# Side-chain swaps in a nanobody against gamma-glutamylcyclotransferase

Target, a gamma-glutamylcyclotransferase from Pseudomonadota: MNSLFVYGTLAPGERNAHIMDGMTGTWQKASVRGKKFIKGWGRSKLAPGFFPDPNGDLVKGLIFRSNDLPAHWQRLDDFEGADYQRVEIEAILDTGELITTFIYRAVPRT

Starting binder, a 123-residue nanobody: QVQLQESGGGLVQAGGSLRLSCTASGRTSGITQTGWFRQAPGKEREFVATVVQNVDITDYADSVKGRFTISRDNAKNTVYLQMNSLKPEDTAVYYCAAIRFLTSTSWEAQIYWGQGTQVTVSS

The site centers on the target's Lys35 to Lys39 strand and the following loop, which carries Trp41, Gly42 and Arg43. Phe51, Lys60 and the loop around Arg109 lie nearby. The binder approaches with its three CDR loops and part of its framework.

All structures and binding outcomes here come from computation, not measurement. Numbering is sequential along each chain, without an antibody scheme. Each step modifies the template, the best design so far.

## Step 1: T32I, I99M, F101I, I111V

Following these four swaps, predicted binding is reduced. In CDR3, Phe101 lies against the target's Lys36, Phe37 and Ile38, whereas Ile101 reaches only Ile38. Met99 keeps the old contacts, while Ile32 and Val111 settle against the target's Phe37 and Trp41, respectively. Losing the broad ring may outweigh those gains, but it is not tested separately. The template stays.

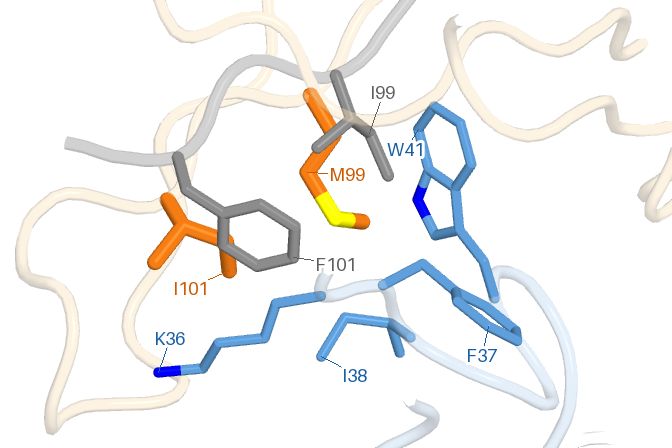
F101I and I99M beside the target's Lys36, Phe37, Ile38 and Trp41, with old side chains gray, new ones orange and target residues blue. Only one of the repeated predictions is pictured each time, with dashes for its possible hydrogen bonds; a bond that most other predictions lack is treated as absent in the text.

## Step 2: D59L

Here's what D59L does to this binder: it lowers predicted affinity. Asp59 in CDR2 forms a salt bridge with the target's Arg43. Uncharged leucine cannot, and rests against target Lys39 instead. Framework contacts with the target's Gly42 and Arg43 also disappear, suggesting that the bridge helps hold this loop against the binder. Asp59 stays.

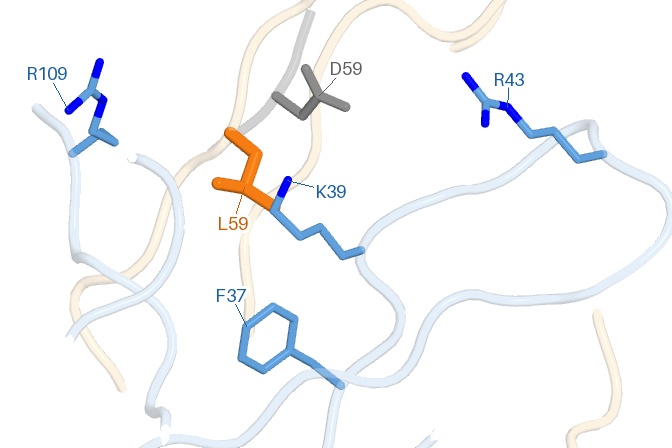
D59L with the target's Phe37, Lys39, Arg43 and Arg109.

## Step 3: T105R

Swapped into the template, T105R does not appreciably alter predicted binding. Both threonine and arginine at this CDR3 position lean on the target's Lys60. Long, flexible side chains may let the like charges avoid each other. The swap is not kept.

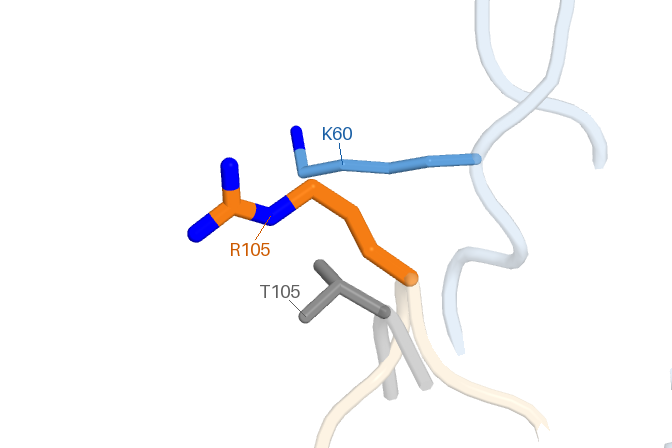
T105R beside the target's Lys60.

## Step 4: T32D, F101Y

In the T32D, F101Y variant, the predicted interaction is greatly weakened. Thr32 in CDR1 only grazes the target's Lys36, while Phe101 covers Lys36 through Ile38. The variant has no reliable pose, so the effects of the added charge and hydroxyl cannot be traced. Both are dropped.

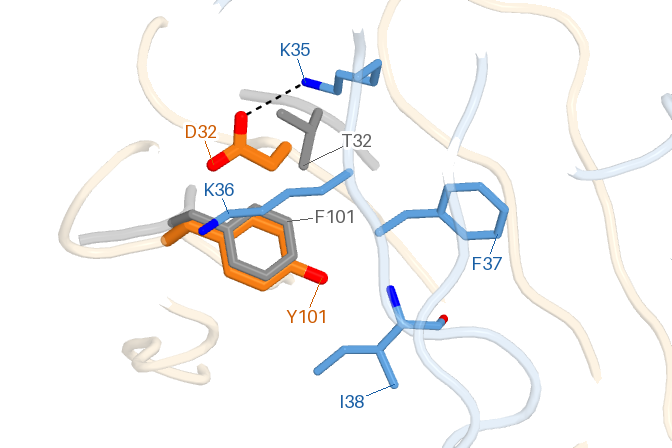
F101Y and T32D near the target's Lys35, Lys36, Phe37 and Ile38.

## Step 5: Q33K, A97G, A98R, I99F

One would expect this variant to bind far more weakly than the template. All four original residues lie near the target's Trp41, and Gln33 hydrogen-bonds to the backbone of target Ile38. No dependable binding arrangement emerges. Added positive charge and reshaped packing around a hydrophobic patch are plausible causes, and the set is discarded.

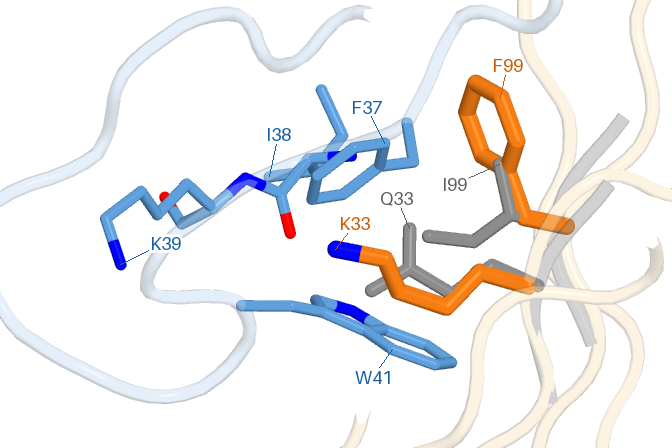
Q33K and I99F, overlaid on the earlier pose, with the target's Phe37, Ile38, Lys39 and Trp41.

## Step 6: D59G, A97Y, T105L, S106G

Following these swaps, modelled binding is reduced. The binder shifts, and Gly59 gives up the salt bridge to target Arg43. Tyr97 still meets the target's Trp41, Leu105 moves from its Lys60 to Gly61, and Gly106 keeps the backbone hydrogen bond to its Lys36. The lost bridge echoes step 2, though the other swaps may contribute. None is kept.

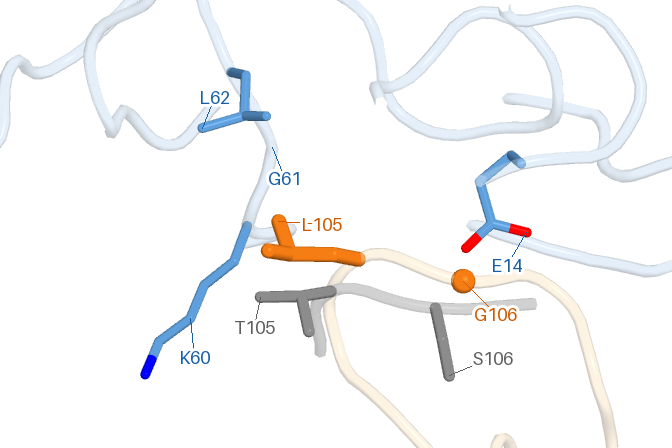
T105L and S106G, with the old binder overlaid on the new pose, near the target's Glu14, Lys60, Gly61 and Leu62.

## Step 7: Q110E

Here's what Q110E does: it leaves predicted affinity about the same. Neither residue at this CDR3 position touches the target consistently, so the new charge apparently has no partner. The template is unchanged.

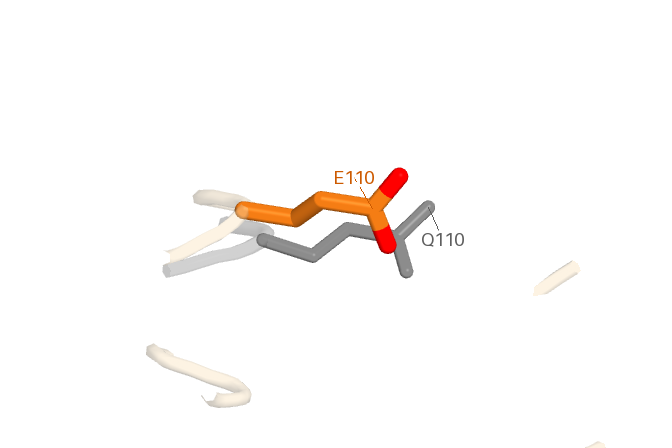
Q110E, with no target residue close enough to draw.

## Step 8: D56S

Swapped into the template, D56S barely alters predicted binding. This CDR2 position hydrogen-bonds to the target's Arg109 from backbone to backbone, which serine does as readily as aspartate. Asp56 remains.

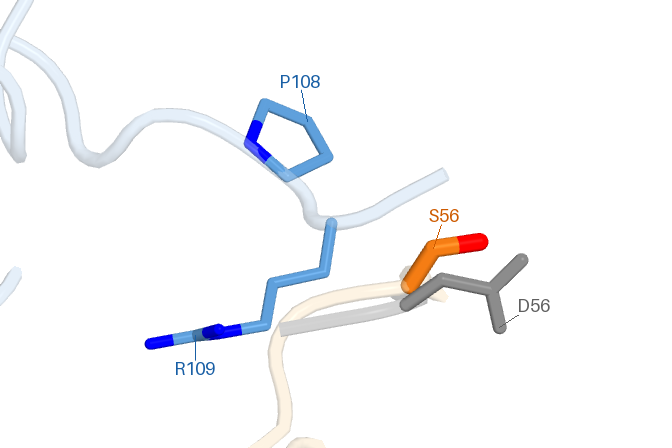
D56S beside the target's Pro108 and Arg109.

## Step 9: I57Y

In the I57Y variant, the predicted interaction is strengthened. Ile57 in CDR2 touches the target's Phe37, Phe51, Ala106 and Pro108. Tyrosine keeps both phenylalanines and trades the others for Arg109, a side chain well suited to lying against an aromatic ring. The binder's Thr58 also gains a backbone hydrogen bond with Arg109, so CDR2 seems better seated along that loop. I57Y enters the template.

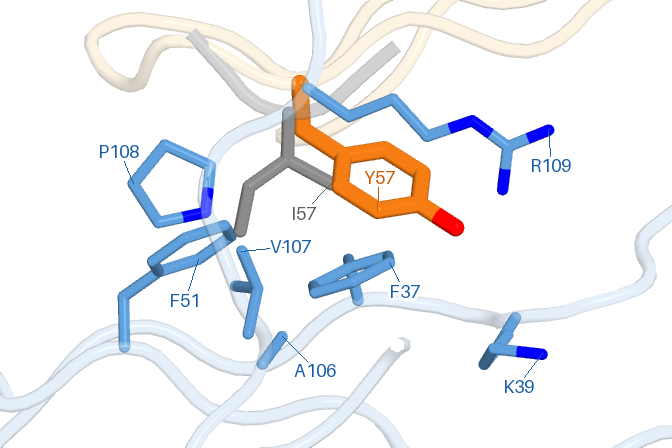
I57Y among the target's Phe37, Lys39, Phe51 and Ala106 to Arg109.

## Step 10: T32S, Q33N

One would expect the T32S, Q33N variant to bind more tightly than the template. Ser32 rests on the target's Phe37, where threonine only brushed Lys36. Asn33 preserves the hydrogen bond to target Ile38 and the contact with Trp41, and now also packs against Ile38. In CDR2, Asn54 and Val55 reach the target's Lys35, and Tyr57 hydrogen-bonds to its Lys39. The shorter pair may allow a closer fit, and both swaps are carried forward.

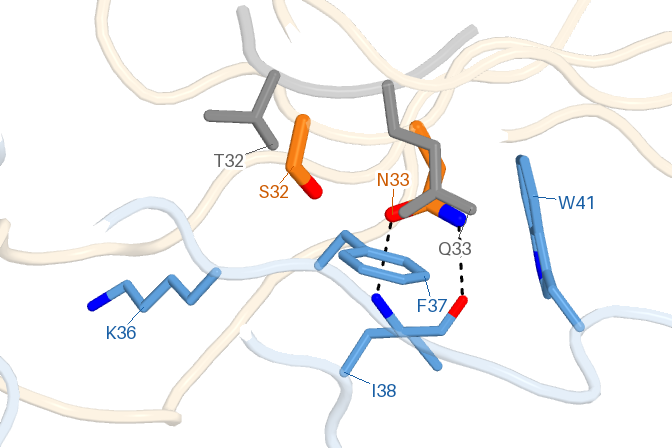
Q33N and T32S with the target's Lys36, Phe37, Ile38 and Trp41.

## Step 11: T105D

Following T105D, predicted binding is essentially unaltered. Aspartate forms a salt bridge with the target's Lys60, but loses threonine's backbone hydrogen bond to that residue and its contact with target Leu58. The exchange appears even, and Thr105 remains.

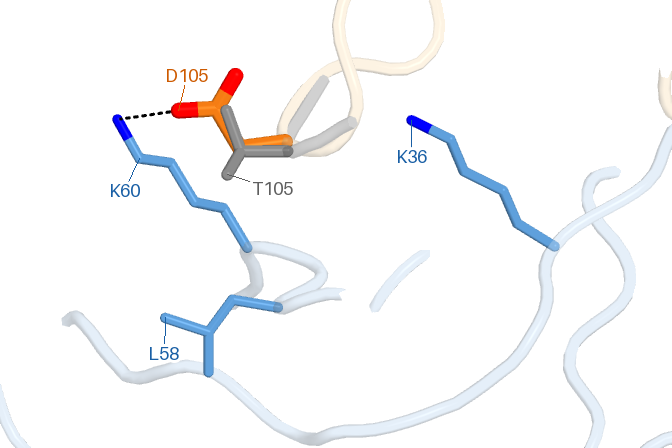
T105D near the target's Lys36, Leu58 and Lys60.

## Step 12: A97P

Here's what A97P does to this binder: it lowers predicted affinity. Both residues touch the target's Trp41, so the contacts do not explain the loss. Proline lacks a backbone NH and might disturb the base of CDR3. Ala97 stays.

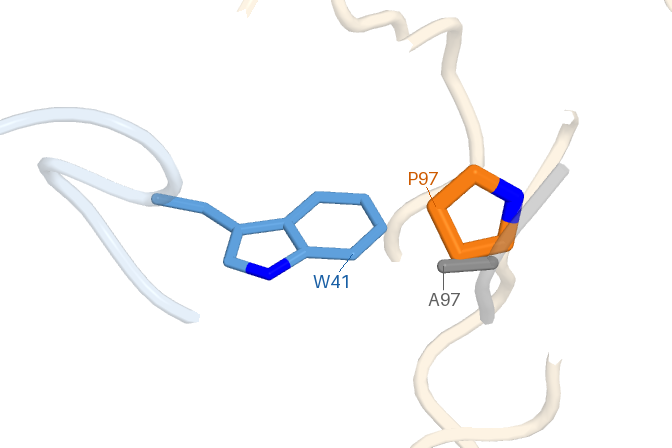
A97P beside the target's Trp41.

## Step 13: V55M, D56A, F101Y, I111F

Swapped into the template, this set sharply impairs predicted binding. Met55 keeps the target's Phe51 but loses Lys35, and Ala56 loses the backbone bond to its Arg109. Tyr101 retains the ring's contacts and adds a hydrogen bond to the backbone of target Phe37, while Phe111 packs against target Trp41. A loosened CDR2 may outweigh these additions, though no single swap can be blamed. All are dropped.

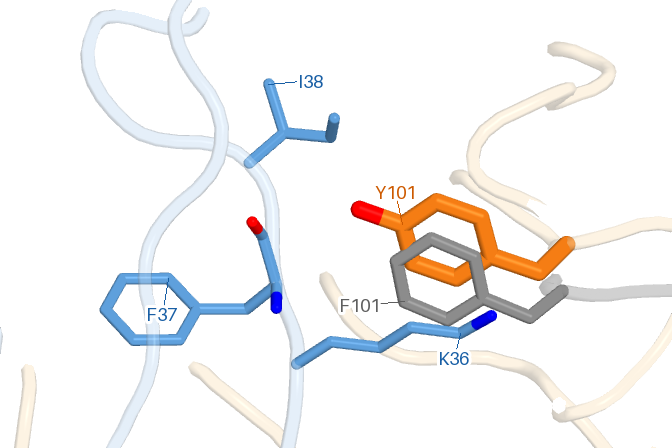
F101Y over the target's Lys36, Phe37 and Ile38.

## Step 14: T34V

In the T34V variant, the predicted interaction is roughly preserved. Threonine and valine have similar shapes, and each only skims the target's Trp41 from CDR1. The binder's Asn54 stops packing against target Lys35, at little apparent cost. The template stays.

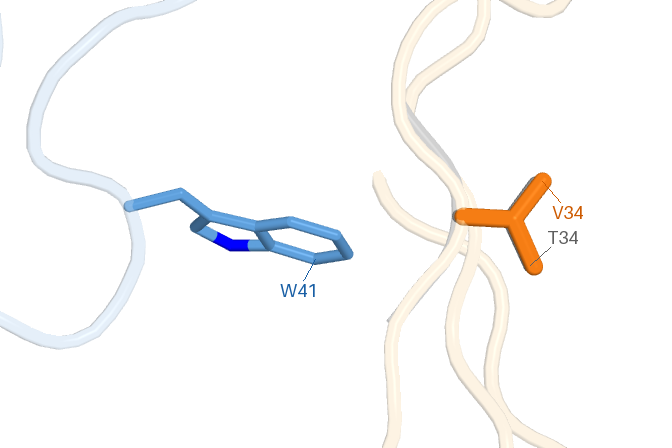
T34V near the target's Trp41.

## Step 15: T34V, T105D, A109V, Q110E

One would expect this combination to bind more tightly than the template. Val109 in CDR3 reaches the target's Ile38, a hydrophobic contact that alanine lacks. Asp105 again pairs with target Lys60, while Val34 and Glu110 add no direct contact. The binder's Trp107 gains a hydrogen bond to the backbone of target Tyr7. T34V, T105D and Q110E are each about neutral alone, but A109V is never isolated, so the gain belongs to the set. All four enter the template.

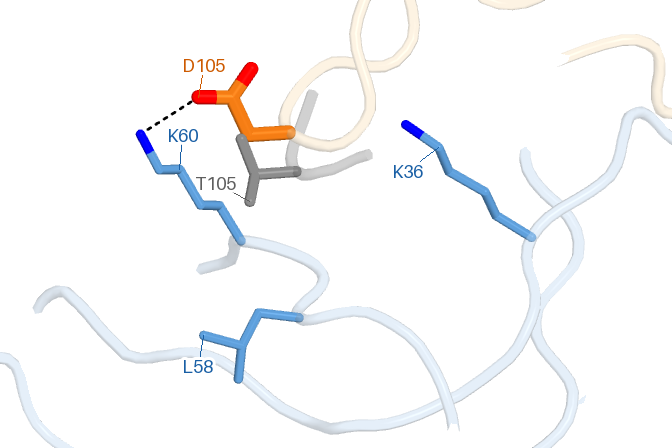
T105D with the target's Lys36, Leu58 and Lys60.

## Step 16: I99G

Following I99G, predicted binding is greatly reduced. Ile99 in CDR3 packs against the target's Ile38 and Trp41, which glycine hardly reaches. The binder's Asn54 also loses its hold on target Lys35. Removing the side chain probably leaves a hydrophobic gap and makes CDR3 more flexible. Ile99 stays.

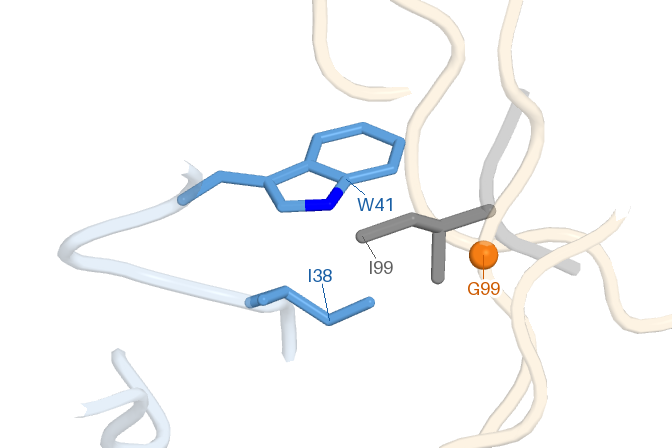
I99G beside the target's Ile38 and Trp41.

## Step 17: S32Y, N54Q, T103E, I111L

Here's what these swaps do: they lower predicted affinity sharply. Tyr32 leaves the target's Phe37 for its Lys36 and Asp57. Gln54 and Glu103 keep the backbone bonds to target Lys35 and Lys36, and Leu111 meets target Trp41. The binder's Trp107, however, loses its bond to target Tyr7 and its contact with Gly49. The added bulk may unseat the loops, and the set is discarded.

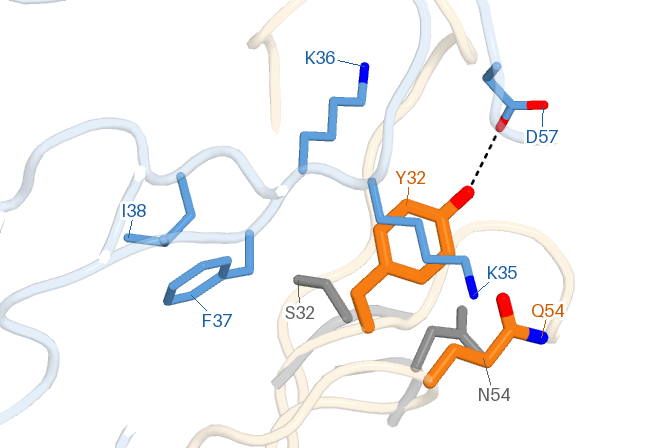
S32Y and N54Q near the target's Lys35 to Ile38 and Asp57.

## Step 18: N33R, Y57K

Swapped into the template, N33R and Y57K severely impair predicted binding. Asn33 sits against the target's Ile38 and Trp41, and Tyr57 against its Phe37, Lys39 and Arg109. With both replaced, no trustworthy pose is found. Long cationic side chains plausibly suit this lysine- and arginine-rich surface poorly. Neither is kept.

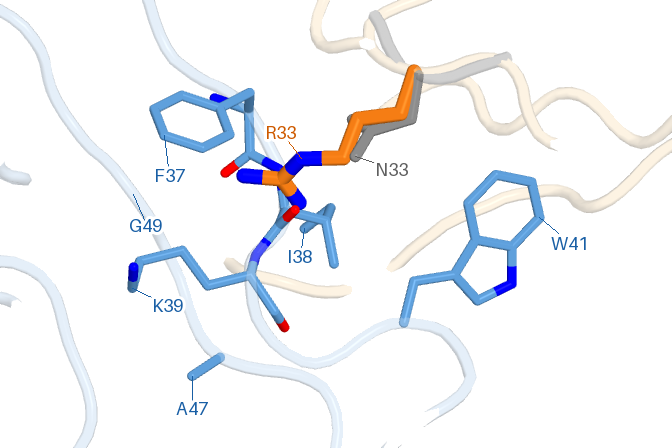
N33R, overlaid on the earlier pose, with the target's Phe37, Ile38, Lys39, Trp41, Ala47 and Gly49.

## Step 19: V34P, D59E, S104M, I111Y

In this variant, the predicted interaction is greatly weakened. Asp59 in the template forms salt bridges with the target's Arg43 and Arg109. The longer Glu59 loses them and hydrogen-bonds to the target backbone from Gly40 to Gly42. Pro34 loses its light touch on target Trp41, Tyr111 packs there, and Met104 adds contacts with the target's Asp57 and Leu58. The lost bridges fit steps 2 and 6, although proline could also distort CDR1. The template stays.

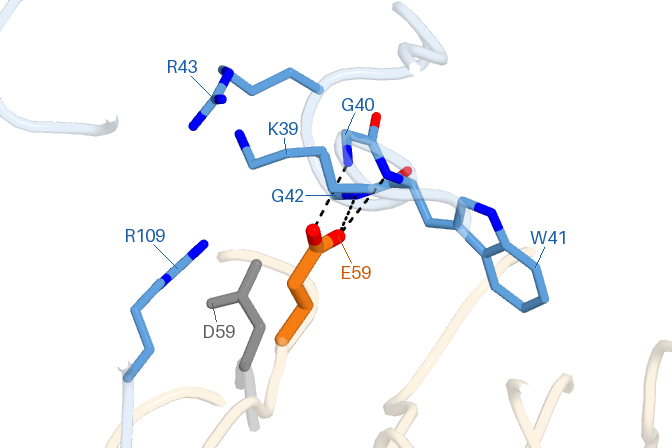
D59E with the target's Lys39 to Arg43 and Arg109.

## The resulting design

The best design is the template from step 15, carrying T32S, Q33N, T34V, I57Y, T105D, A109V and Q110E. It is predicted to bind far better than the start, with a confidently modelled interface.

Final sequence: QVQLQESGGGLVQAGGSLRLSCTASGRTSGISNVGWFRQAPGKEREFVATVVQNVDYTDYADSVKGRFTISRDNAKNTVYLQMNSLKPEDTAVYYCAAIRFLTSDSWEVEIYWGQGTQVTVSS

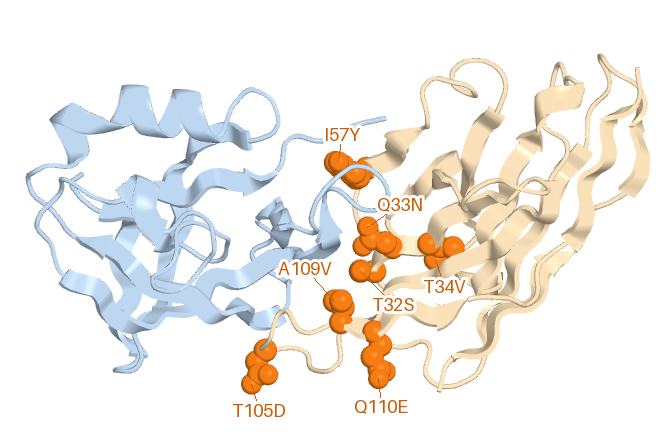
The final complex, with the target pale blue, the binder pale orange and side chains that differ from the start as orange spheres.

## What this target wants from a binder

The predictions favor hydrophobic cover over the target's Phe37, Ile38 and Trp41. On the binder, this means a substantial nonpolar side chain at 99 and alanine rather than proline at 97. Phe101 and Val109 extend that cover and Trp107 rests by the target's Tyr7, though none is tested alone. In CDR1, the compact polar pair Ser32 and Asn33 is favored.

In CDR2, the predictions favor tyrosine at 57, against the target's Phe37 and Arg109, and aspartate at 59, paired with its Arg43. Backbone hydrogen bonds to the target's Lys35, Lys36 and Arg109 complete the interface. Binder positions 34, 56, 105 and 110 tolerate the single swaps tried.

The changes to avoid are emptying position 99, putting proline at 97 and giving up the Asp59 salt bridge. Variants with positive charge at 33, or a large side chain at 32, also fare poorly in the predictions, although those swaps only appear alongside others.